The target is a NUDIX domain-containing protein from Alphaproteobacteria.

Target sequence: MTAVPKSSVIRIKALGLHWRGPRLLGFEVYDHEGRLKGVRPLGGSIAFGESAKDAVIREFKEEIDVEVSVLAGPTVLENVFVHEGQRCHEILFIFDLAFPPGAFEAQERIQFQEDDGTSMVAAWYDPRELDIDGSPELYPKGLKTRLLGR

Starting minibinder sequence: SLHAFFVNLGGEAGYEQYYVLQPLVYSITKAAEEGDSDSLEEGLEKLREFTELVVDFAEDLAEVEEIEDEDERKAAIAALQAENIAELKPILQ

Computed backbone of the complex, before any changes:
Amino acid sequence: MTAVPKSSVIRIKALGLHWRGPRLLGFEVYDHEGRLKGVRPLGGSIAFGESAKDAVIREFKEEIDVEVSVLAGPTVLENVFVHEGQRCHEILFIFDLAFPPGAFEAQERIQFQEDDGTSMVAAWYDPRELDIDGSPELYPKGLKTRLLGR
Amino acid sequence: SLHAFFVNLGGEAGYEQYYVLQPLVYSITKAAEEGDSDSLEEGLEKLREFTELVVDFAEDLAEVEEIEDEDERKAAIAALQAENIAELKPILQ
């Protein structure tokens, strides 16, 4: 059996939503000029044999050292798109999360590291102010519609 | 999303509804995981109270939103939101 090319693999991820009023927690993505390009909820890949629910709980513990509870979900978002000439296919299991009482309440920004040691910053952003002309994007594509839908 | 449900249902009161729900669910989850039946029952009682208040609010809001006069409708909505917020805060105590 030949190896499957990376562009032929369906990527399956679990993402967690945490809200402060109208603002959603997301990690900040900056462009090369240092401007905020977009934000994305925290989470990561679901391991073989791991439920999406367990994956999102594990990812929040690993990344920002918080023990979360799942309030609702999953909501499923499927994206099939072309990026840099490659077909991409991802399935996202999205959960509403609760943090322990008091967690990060004094902070507007959370500093953390990804698996590869890259320093990241998460903060709370109002999705209504994202994905409009001249504003930062909300990743993944389609999330804003799902968040504001009924 | 659950957040959108509360915000669409309750407007500004929806943020407080969501805020109250989070520690209730967290406490219930922890009590169940630890086998603490007394804490579990206490948490479920608070969740029942929360649910009753939110349902009552949603029913009253639906009636108030049918008021045709814009100024009267806005004032009635604001009053219901303030009442609901005042009723929800003690649940956390």

All structures and outcomes here are computed predictions, not measurements, and real binding may differ.

## Candidate 1

With H3S + Y15W in place, predicted binding falls below that of the starting design, the first baseline. The mutations shrink a side chain in the binder's first helix and enlarge an aromatic one in its second. Neither design can be placed reliably on the target, so contacts cannot explain the decline. Both mutations are dropped.

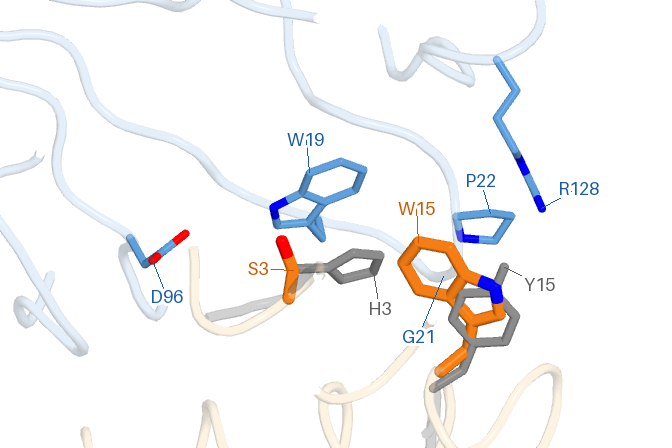
H3S + Y15W near target Trp19, Gly21, Pro22, Asp96 and Arg128, with old side chains gray, new ones orange and target residues blue. These views use one predicted model apiece and draw its polar contacts as dashes; the text counts only contacts that most of the models share.

## Candidate 2

According to the prediction, the Y26W + R48E variant binds far better than the baseline. A defined interface now appears. Trp26, in the binder's second helix, hydrogen-bonds to the backbone of target Glu67 and lies against target Val68, Ser69, Ala98, Phe99, Pro100 and Pro101. Binder Glu48, in the third helix, makes no lasting contact.

Tryptophan plausibly suits this largely nonpolar patch because it combines a broader ring system than tyrosine with an NH that can donate to a backbone carbonyl. The mutations arrive together, however, so a contribution from Glu48 cannot be excluded. Both enter the baseline.

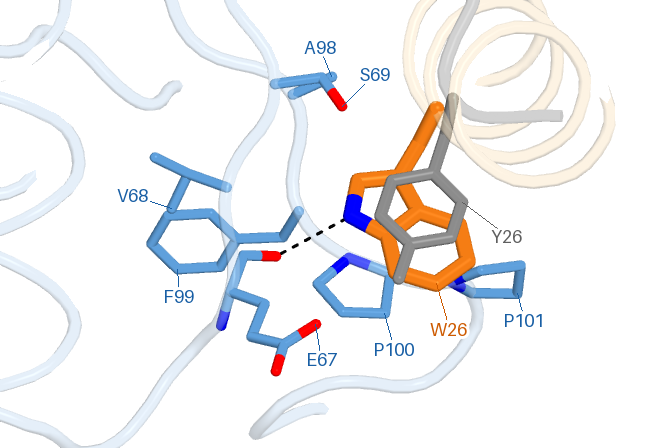
Y26W beside target Glu67 to Ser69 and Ala98 to Pro101.

## Candidate 3

H3L + W26M is predicted to be a severe impairment. In the baseline, binder His3 rests against target Trp19 and hydrogen-bonds to the backbone of target Gly21. A leucine side chain cannot form that bond, and methionine lacks both the flat surface and the NH of binder Trp26. Either loss could explain why the variant has no well-defined binding position. The baseline stands.

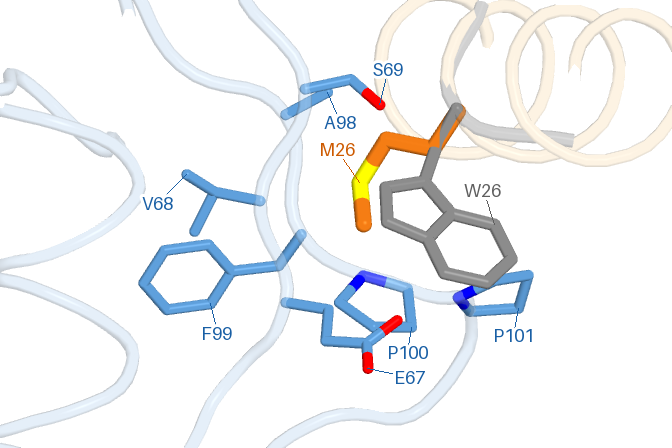
W26M overlaid on the baseline pose, near target Glu67 to Ser69 and Ala98 to Pro101.

## Candidate 4

Computed affinity following S1G + Y15W + W26K turns out much lower, and the mutations are discarded. The binder's terminal Ser1 only grazes target Asp96, Arg146 and Leu147 in the baseline, while its Tyr15 covers the target's Gly21 and Pro22. The variant's placement is uncertain. Putting a charged lysine on the nonpolar patch beneath binder Trp26 is a likely cause, though the other mutations may contribute.

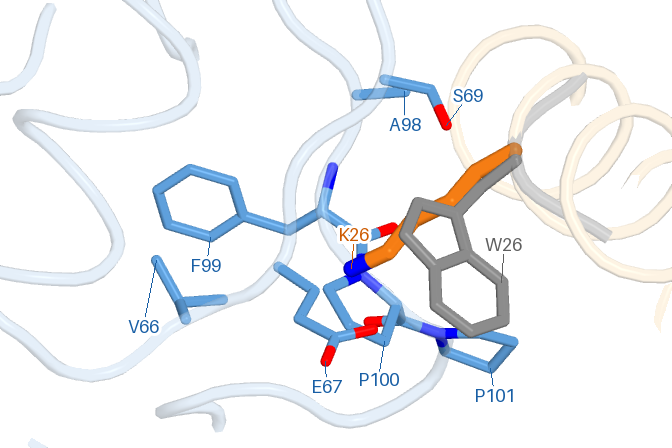
W26K overlaid on the baseline pose, near target Val66, Glu67, Ser69 and Ala98 to Pro101.

## Candidate 5

The A4Y + Y18F + W26M variant is expected to bind much more weakly than the baseline. Tyrosine adds bulk where binder Ala4 brushes target Leu147, and phenylalanine removes the hydroxyl from binder Tyr18, which meets target Trp19 and Leu71. No dependable complex emerges. Sharing W26M with candidate 3 points toward the missing tryptophan, although neither candidate isolates it. Nothing is retained.

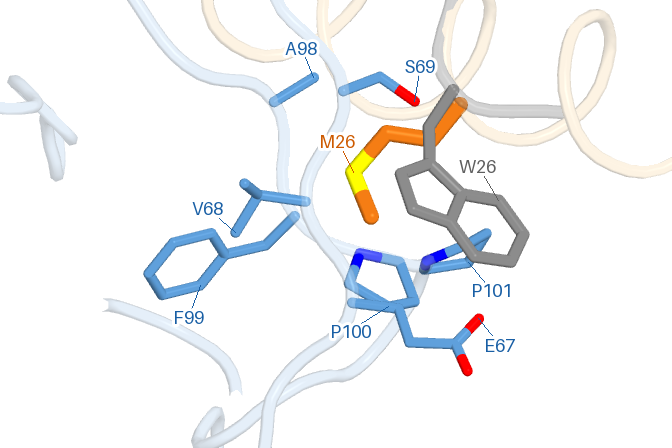
W26M superimposed on the baseline pose, beside target Glu67 to Ser69 and Ala98 to Pro101.

## Candidate 6

With L2F + Y19H + W26Y in place, modelled binding falls sharply. In the baseline, binder Leu2 touches target Leu71 and Ala72, and its backbone hydrogen-bonds to target Asp96. Binder Tyr19 hydrogen-bonds to target Glu105. These contacts cannot be traced in the poorly placed variant. A bulkier residue at binder position 2, a shorter one at 19 or a smaller ring at 26 could each disturb the fit, and all are rejected.

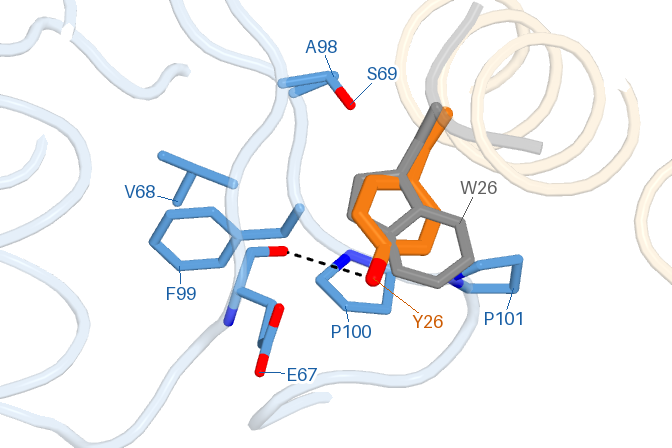
W26Y beside target Glu67 to Ser69 and Ala98 to Pro101.

## Candidate 7

According to the prediction, the A82E variant binds better than the baseline, and it is carried forward. Position 82 lies in the binder's fourth helix, where neither alanine nor glutamate engages the target consistently. Elsewhere, binder Ser1 now nestles against target Leu147 and hydrogen-bonds to its backbone. That may help secure the chain's end, but the contacts do not reveal how Glu82 would bring it about.

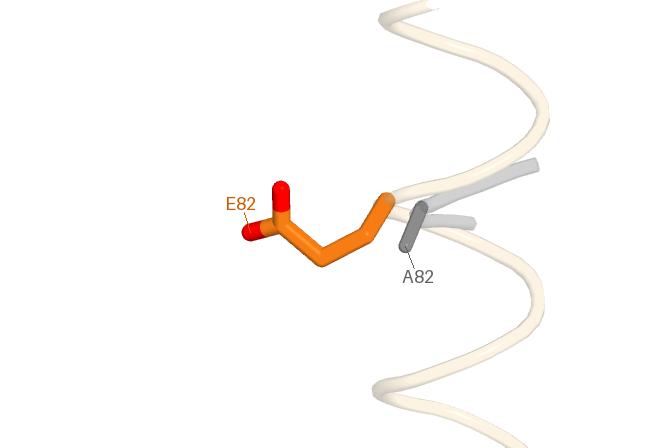
A82E, with no target residue near enough to be shown.

## Candidate 8

For Y18L + Q22V + W26F, the prediction is a major impairment, so the baseline stays. All three sites lie in the binder's second helix. Leucine removes the ring facing target Trp19 and Leu71. Valine replaces binder Gln22, which hydrogen-bonds to target His18 and touches target Ala98. Phenylalanine has no ring NH to offer target Glu67. The variant takes up no clear position, and these effects cannot be separated.

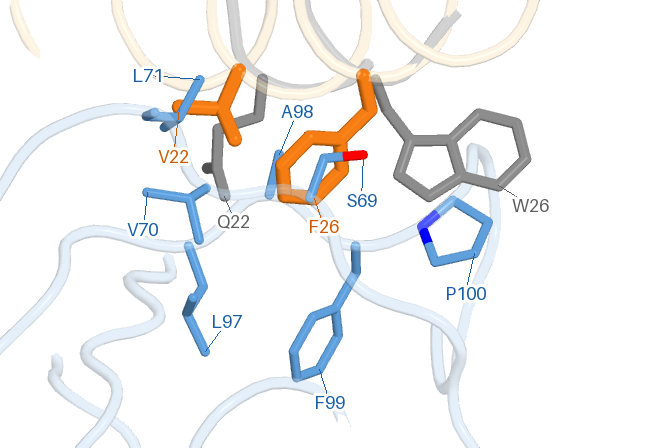
Q22V + W26F overlaid on the baseline pose, near target Ser69 to Leu71 and Leu97 to Pro100.

## Candidate 9

Predicted affinity following L2Y + P23M + K74E turns out far lower. In the baseline, binder Leu2 meets target Leu71, binder Pro23 meets target Pro101, and Lys74 in the binder's fourth helix has no regular partner on the target. The variant's own contacts are unresolved. As in candidate 6, an aromatic ring may fit poorly at position 2, but the accompanying mutations leave this uncertain. None is kept.

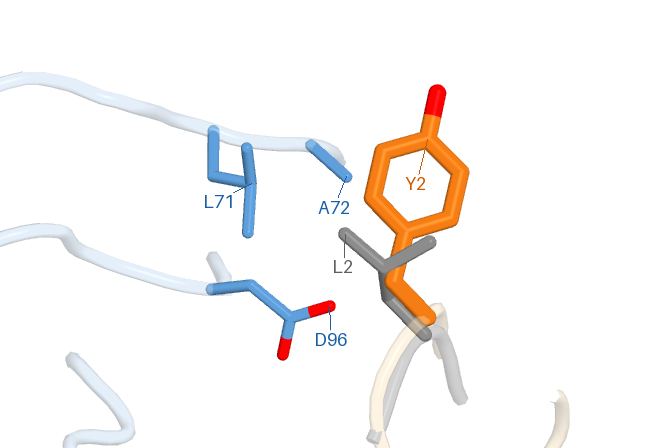
L2Y beside target Leu71, Ala72 and Asp96.

## Candidate 10

The L53D variant is expected to bind on par with the baseline. Neither leucine nor aspartate at this site in the binder's third helix maintains contact with the target, which may explain the tolerance. Binder Ser1 loses its packing and hydrogen bond with target Leu147, suggesting that these are not decisive. Leu53 stays in the binder.

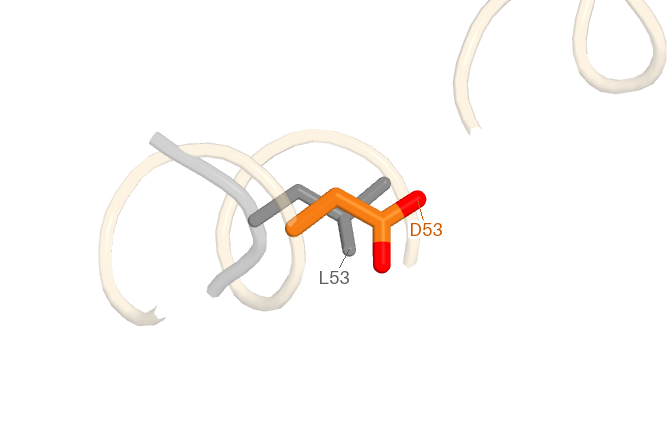
L53D, with no target residue close enough to appear.

## Candidate 11

With P23V + V64I + N84Q in place, predicted binding rises, and all three join the baseline. Binder Val23 touches target Pro101 as proline does, while positions 64 and 84, in the binder's third and fourth helices, remain outside the interface. Binder Gln22 gains a hydrogen bond to the backbone of target Phe99, and binder Trp26 loses contact with target Ser69.

Replacing proline restores a backbone NH and may let the second helix settle more favorably. This remains an inference, since P23V is not tested alone.

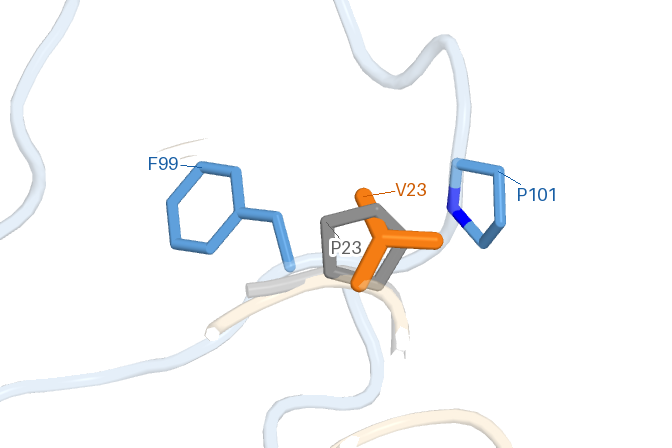
P23V beside target Phe99 and Pro101.

## Candidate 12

According to the prediction, the S1Q + W26E + T29S variant binds far worse than the baseline and is set aside. Glutamine lengthens the residue bonded to target Leu147, and serine removes a methyl group from binder Thr29, which leans on target Ser69. Glutamate brings a negative charge to the nonpolar patch and cannot donate to the backbone of target Glu67. That mismatch is a plausible, though unisolated, reason why no reliable complex forms.

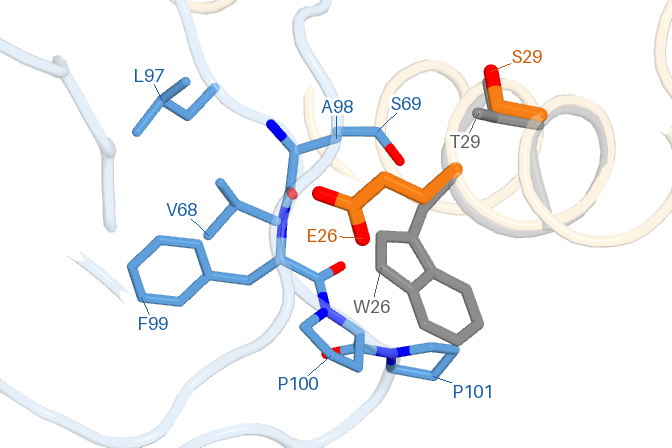
W26E + T29S overlaid on the baseline pose, near target Val68, Ser69 and Leu97 to Pro101.

## Candidate 13

L2I + A4G + Y15A amounts to a large predicted impairment. Isoleucine changes the branching next to target Leu71, glycine removes the methyl group now touching target Leu148, and alanine strips away the ring over target Gly21 and Pro22. Glycine may also loosen the binder's first helix. The binder loses its defined position despite keeping Trp26, so that residue appears insufficient on its own. The baseline is unchanged.

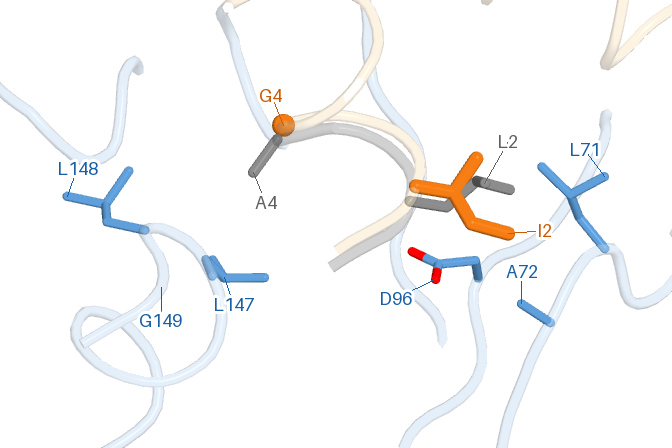
L2I + A4G near target Leu71, Ala72, Asp96 and Leu147 to Gly149.

## Candidate 14

Modelled affinity following Y18M + L21I turns out much lower, and both are dropped. Here the new contacts can be followed. Binder Met18 still reaches target Trp19 but, unlike tyrosine, misses target Leu71. Binder Ile21 only skims Leu71, against which the original leucine sits snugly. Both mutations thus withdraw packing from the same target strand, a likely source of the loss.

Binder His3 and Gln22 also lose their hydrogen bonds to the target backbone at Gly21 and Phe99. New packing of binder Leu2 against target Asp96 and a bond from Gln22 to target His18 apparently do not compensate.

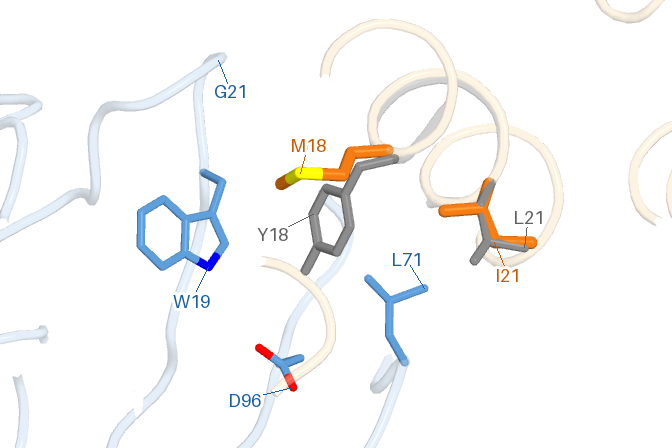
Y18M + L21I beside target Trp19, Gly21, Leu71 and Asp96.

## Candidate 15

The Y15F variant is expected to bind about as well as the baseline. Binder Phe15 lies against Gly21 and Pro22 of the target's loop just as tyrosine does. Because this mutation removes only the hydroxyl, that group seems to contribute little. With no gain, the baseline keeps tyrosine.

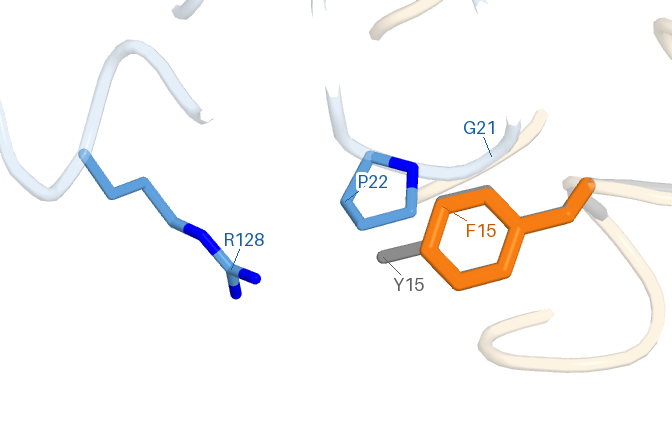
Y15F beside target Gly21, Pro22 and Arg128.

## Candidate 16

With A4Q + Q17M + Q22V in place, computed binding rises, and the variant becomes the baseline. Binder Gln4 preserves alanine's contact with target Leu148, while position 17 in the binder's second helix has no persistent contact before or after. Binder Val22 keeps touching target Ala98 and trades the hydrogen bond to target Phe99 for packing against it. Nearby, binder Tyr18 gains a hydrogen bond to target Asp96, and binder Val25 now reaches Ala98.

A compact nonpolar side chain may let the helix sit closer, although the gain belongs to the three mutations together. Q22V also occurs in candidate 8, where the losses of binder Tyr18 and Trp26 may mask any benefit.

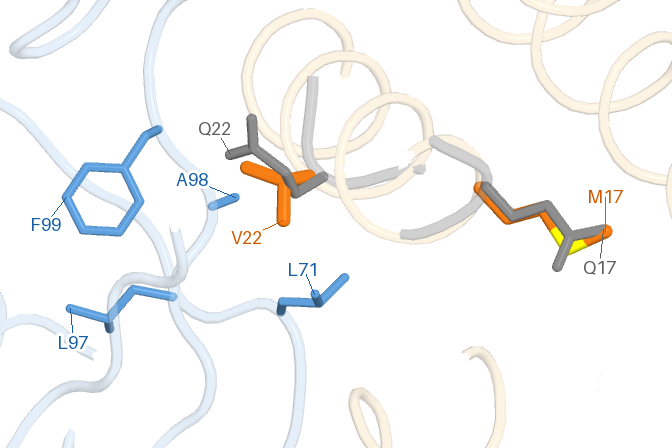
Q17M + Q22V with target Leu71, Leu97, Ala98 and Phe99.

## Candidate 17

According to the prediction, the L2G + H3E + K30R variant binds far worse than the baseline. Glycine deletes the side chain facing target Leu71, and glutamate replaces the histidine that engages target Trp19 and Gly21. Arginine could in principle preserve the salt bridge from binder Lys30 to target Glu67, so suspicion falls mainly on the first two mutations. The variant's placement is too uncertain to confirm this, and none is adopted.

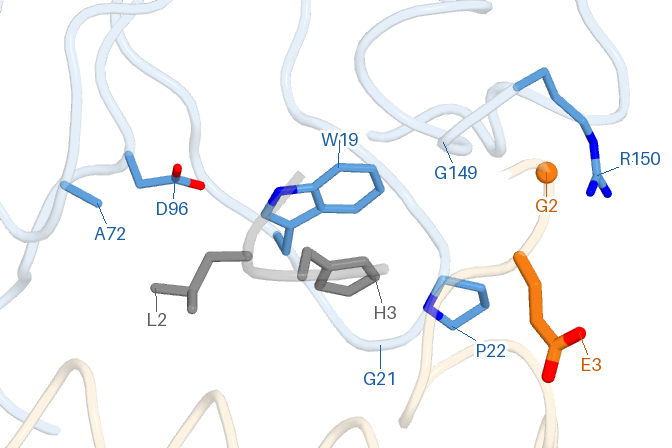
L2G + H3E overlaid on the baseline pose, near target residues including Trp19, Gly21, Pro22, Ala72 and Asp96.

## Candidate 18

Y15K is predicted to be a severe impairment and is rejected. This single mutation removes the ring covering target Gly21 and Pro22 and leaves the binder without a settled position. Since phenylalanine is tolerated here, the loop probably favors a flat, uncharged surface that flexible, charged lysine cannot supply.

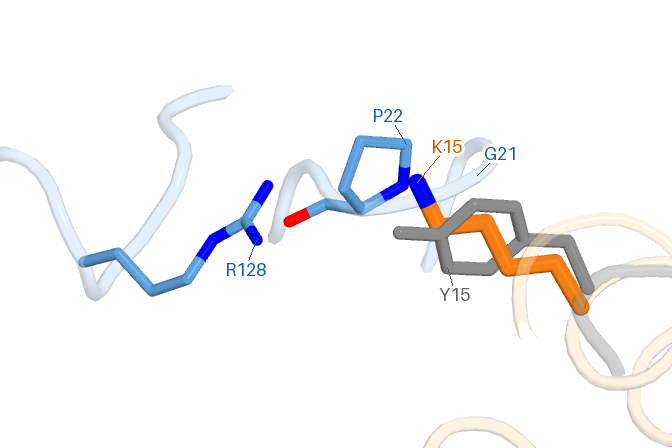
Y15K overlaid on the baseline pose, near target Gly21, Pro22 and Arg128.

## The resulting design

Candidate 16 is the best overall, with far better predicted binding than the start and a confidently modelled interface. It carries A4Q + Q17M + Q22V + P23V + Y26W + R48E + V64I + A82E + N84Q.

Final sequence: SLHQFFVNLGGEAGYEMYYVLVVLVWSITKAAEEGDSDSLEEGLEKLEEFTELVVDFAEDLAEIEEIEDEDERKAAIAALQEEQIAELKPILQ

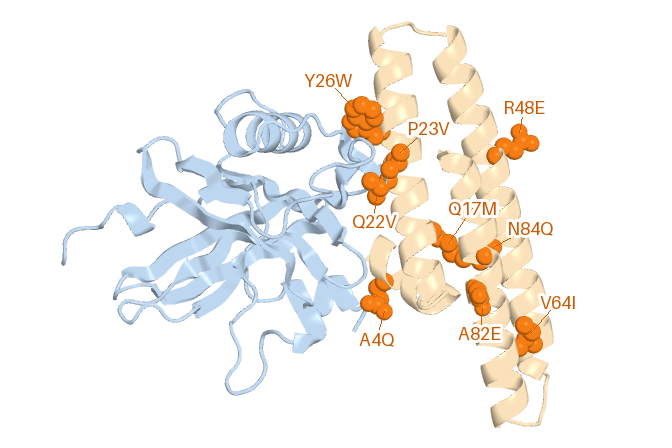
The whole final complex, with the target pale blue, the binder pale orange and side chains that differ from the start as orange spheres.

The predictions favor a binder whose second helix presents aromatic and compact nonpolar side chains. Position 26 prefers tryptophan, covering target Ala98 to Pro101 and bonding to the backbone of target Glu67. Position 15 takes tyrosine or phenylalanine against target Gly21 and Pro22. Binder Tyr18, Leu21 and Val25 gather around target Leu71, while binder Val22 and Val23 extend the packing to target Phe99 and Pro101. At the edges, binder Leu2 and His3 meet target Leu71 and Trp19, and binder Lys30 pairs with target Glu67.

The predictions disfavor lysine at binder position 15 and thinner packing around target Leu71. Every candidate that replaces binder Trp26, Leu2 or His3, or puts tryptophan or alanine at position 15, also fares worse, though always alongside other mutations. The favored course is to preserve these rings and their hydrogen bonds and to keep charges off the target's nonpolar patches.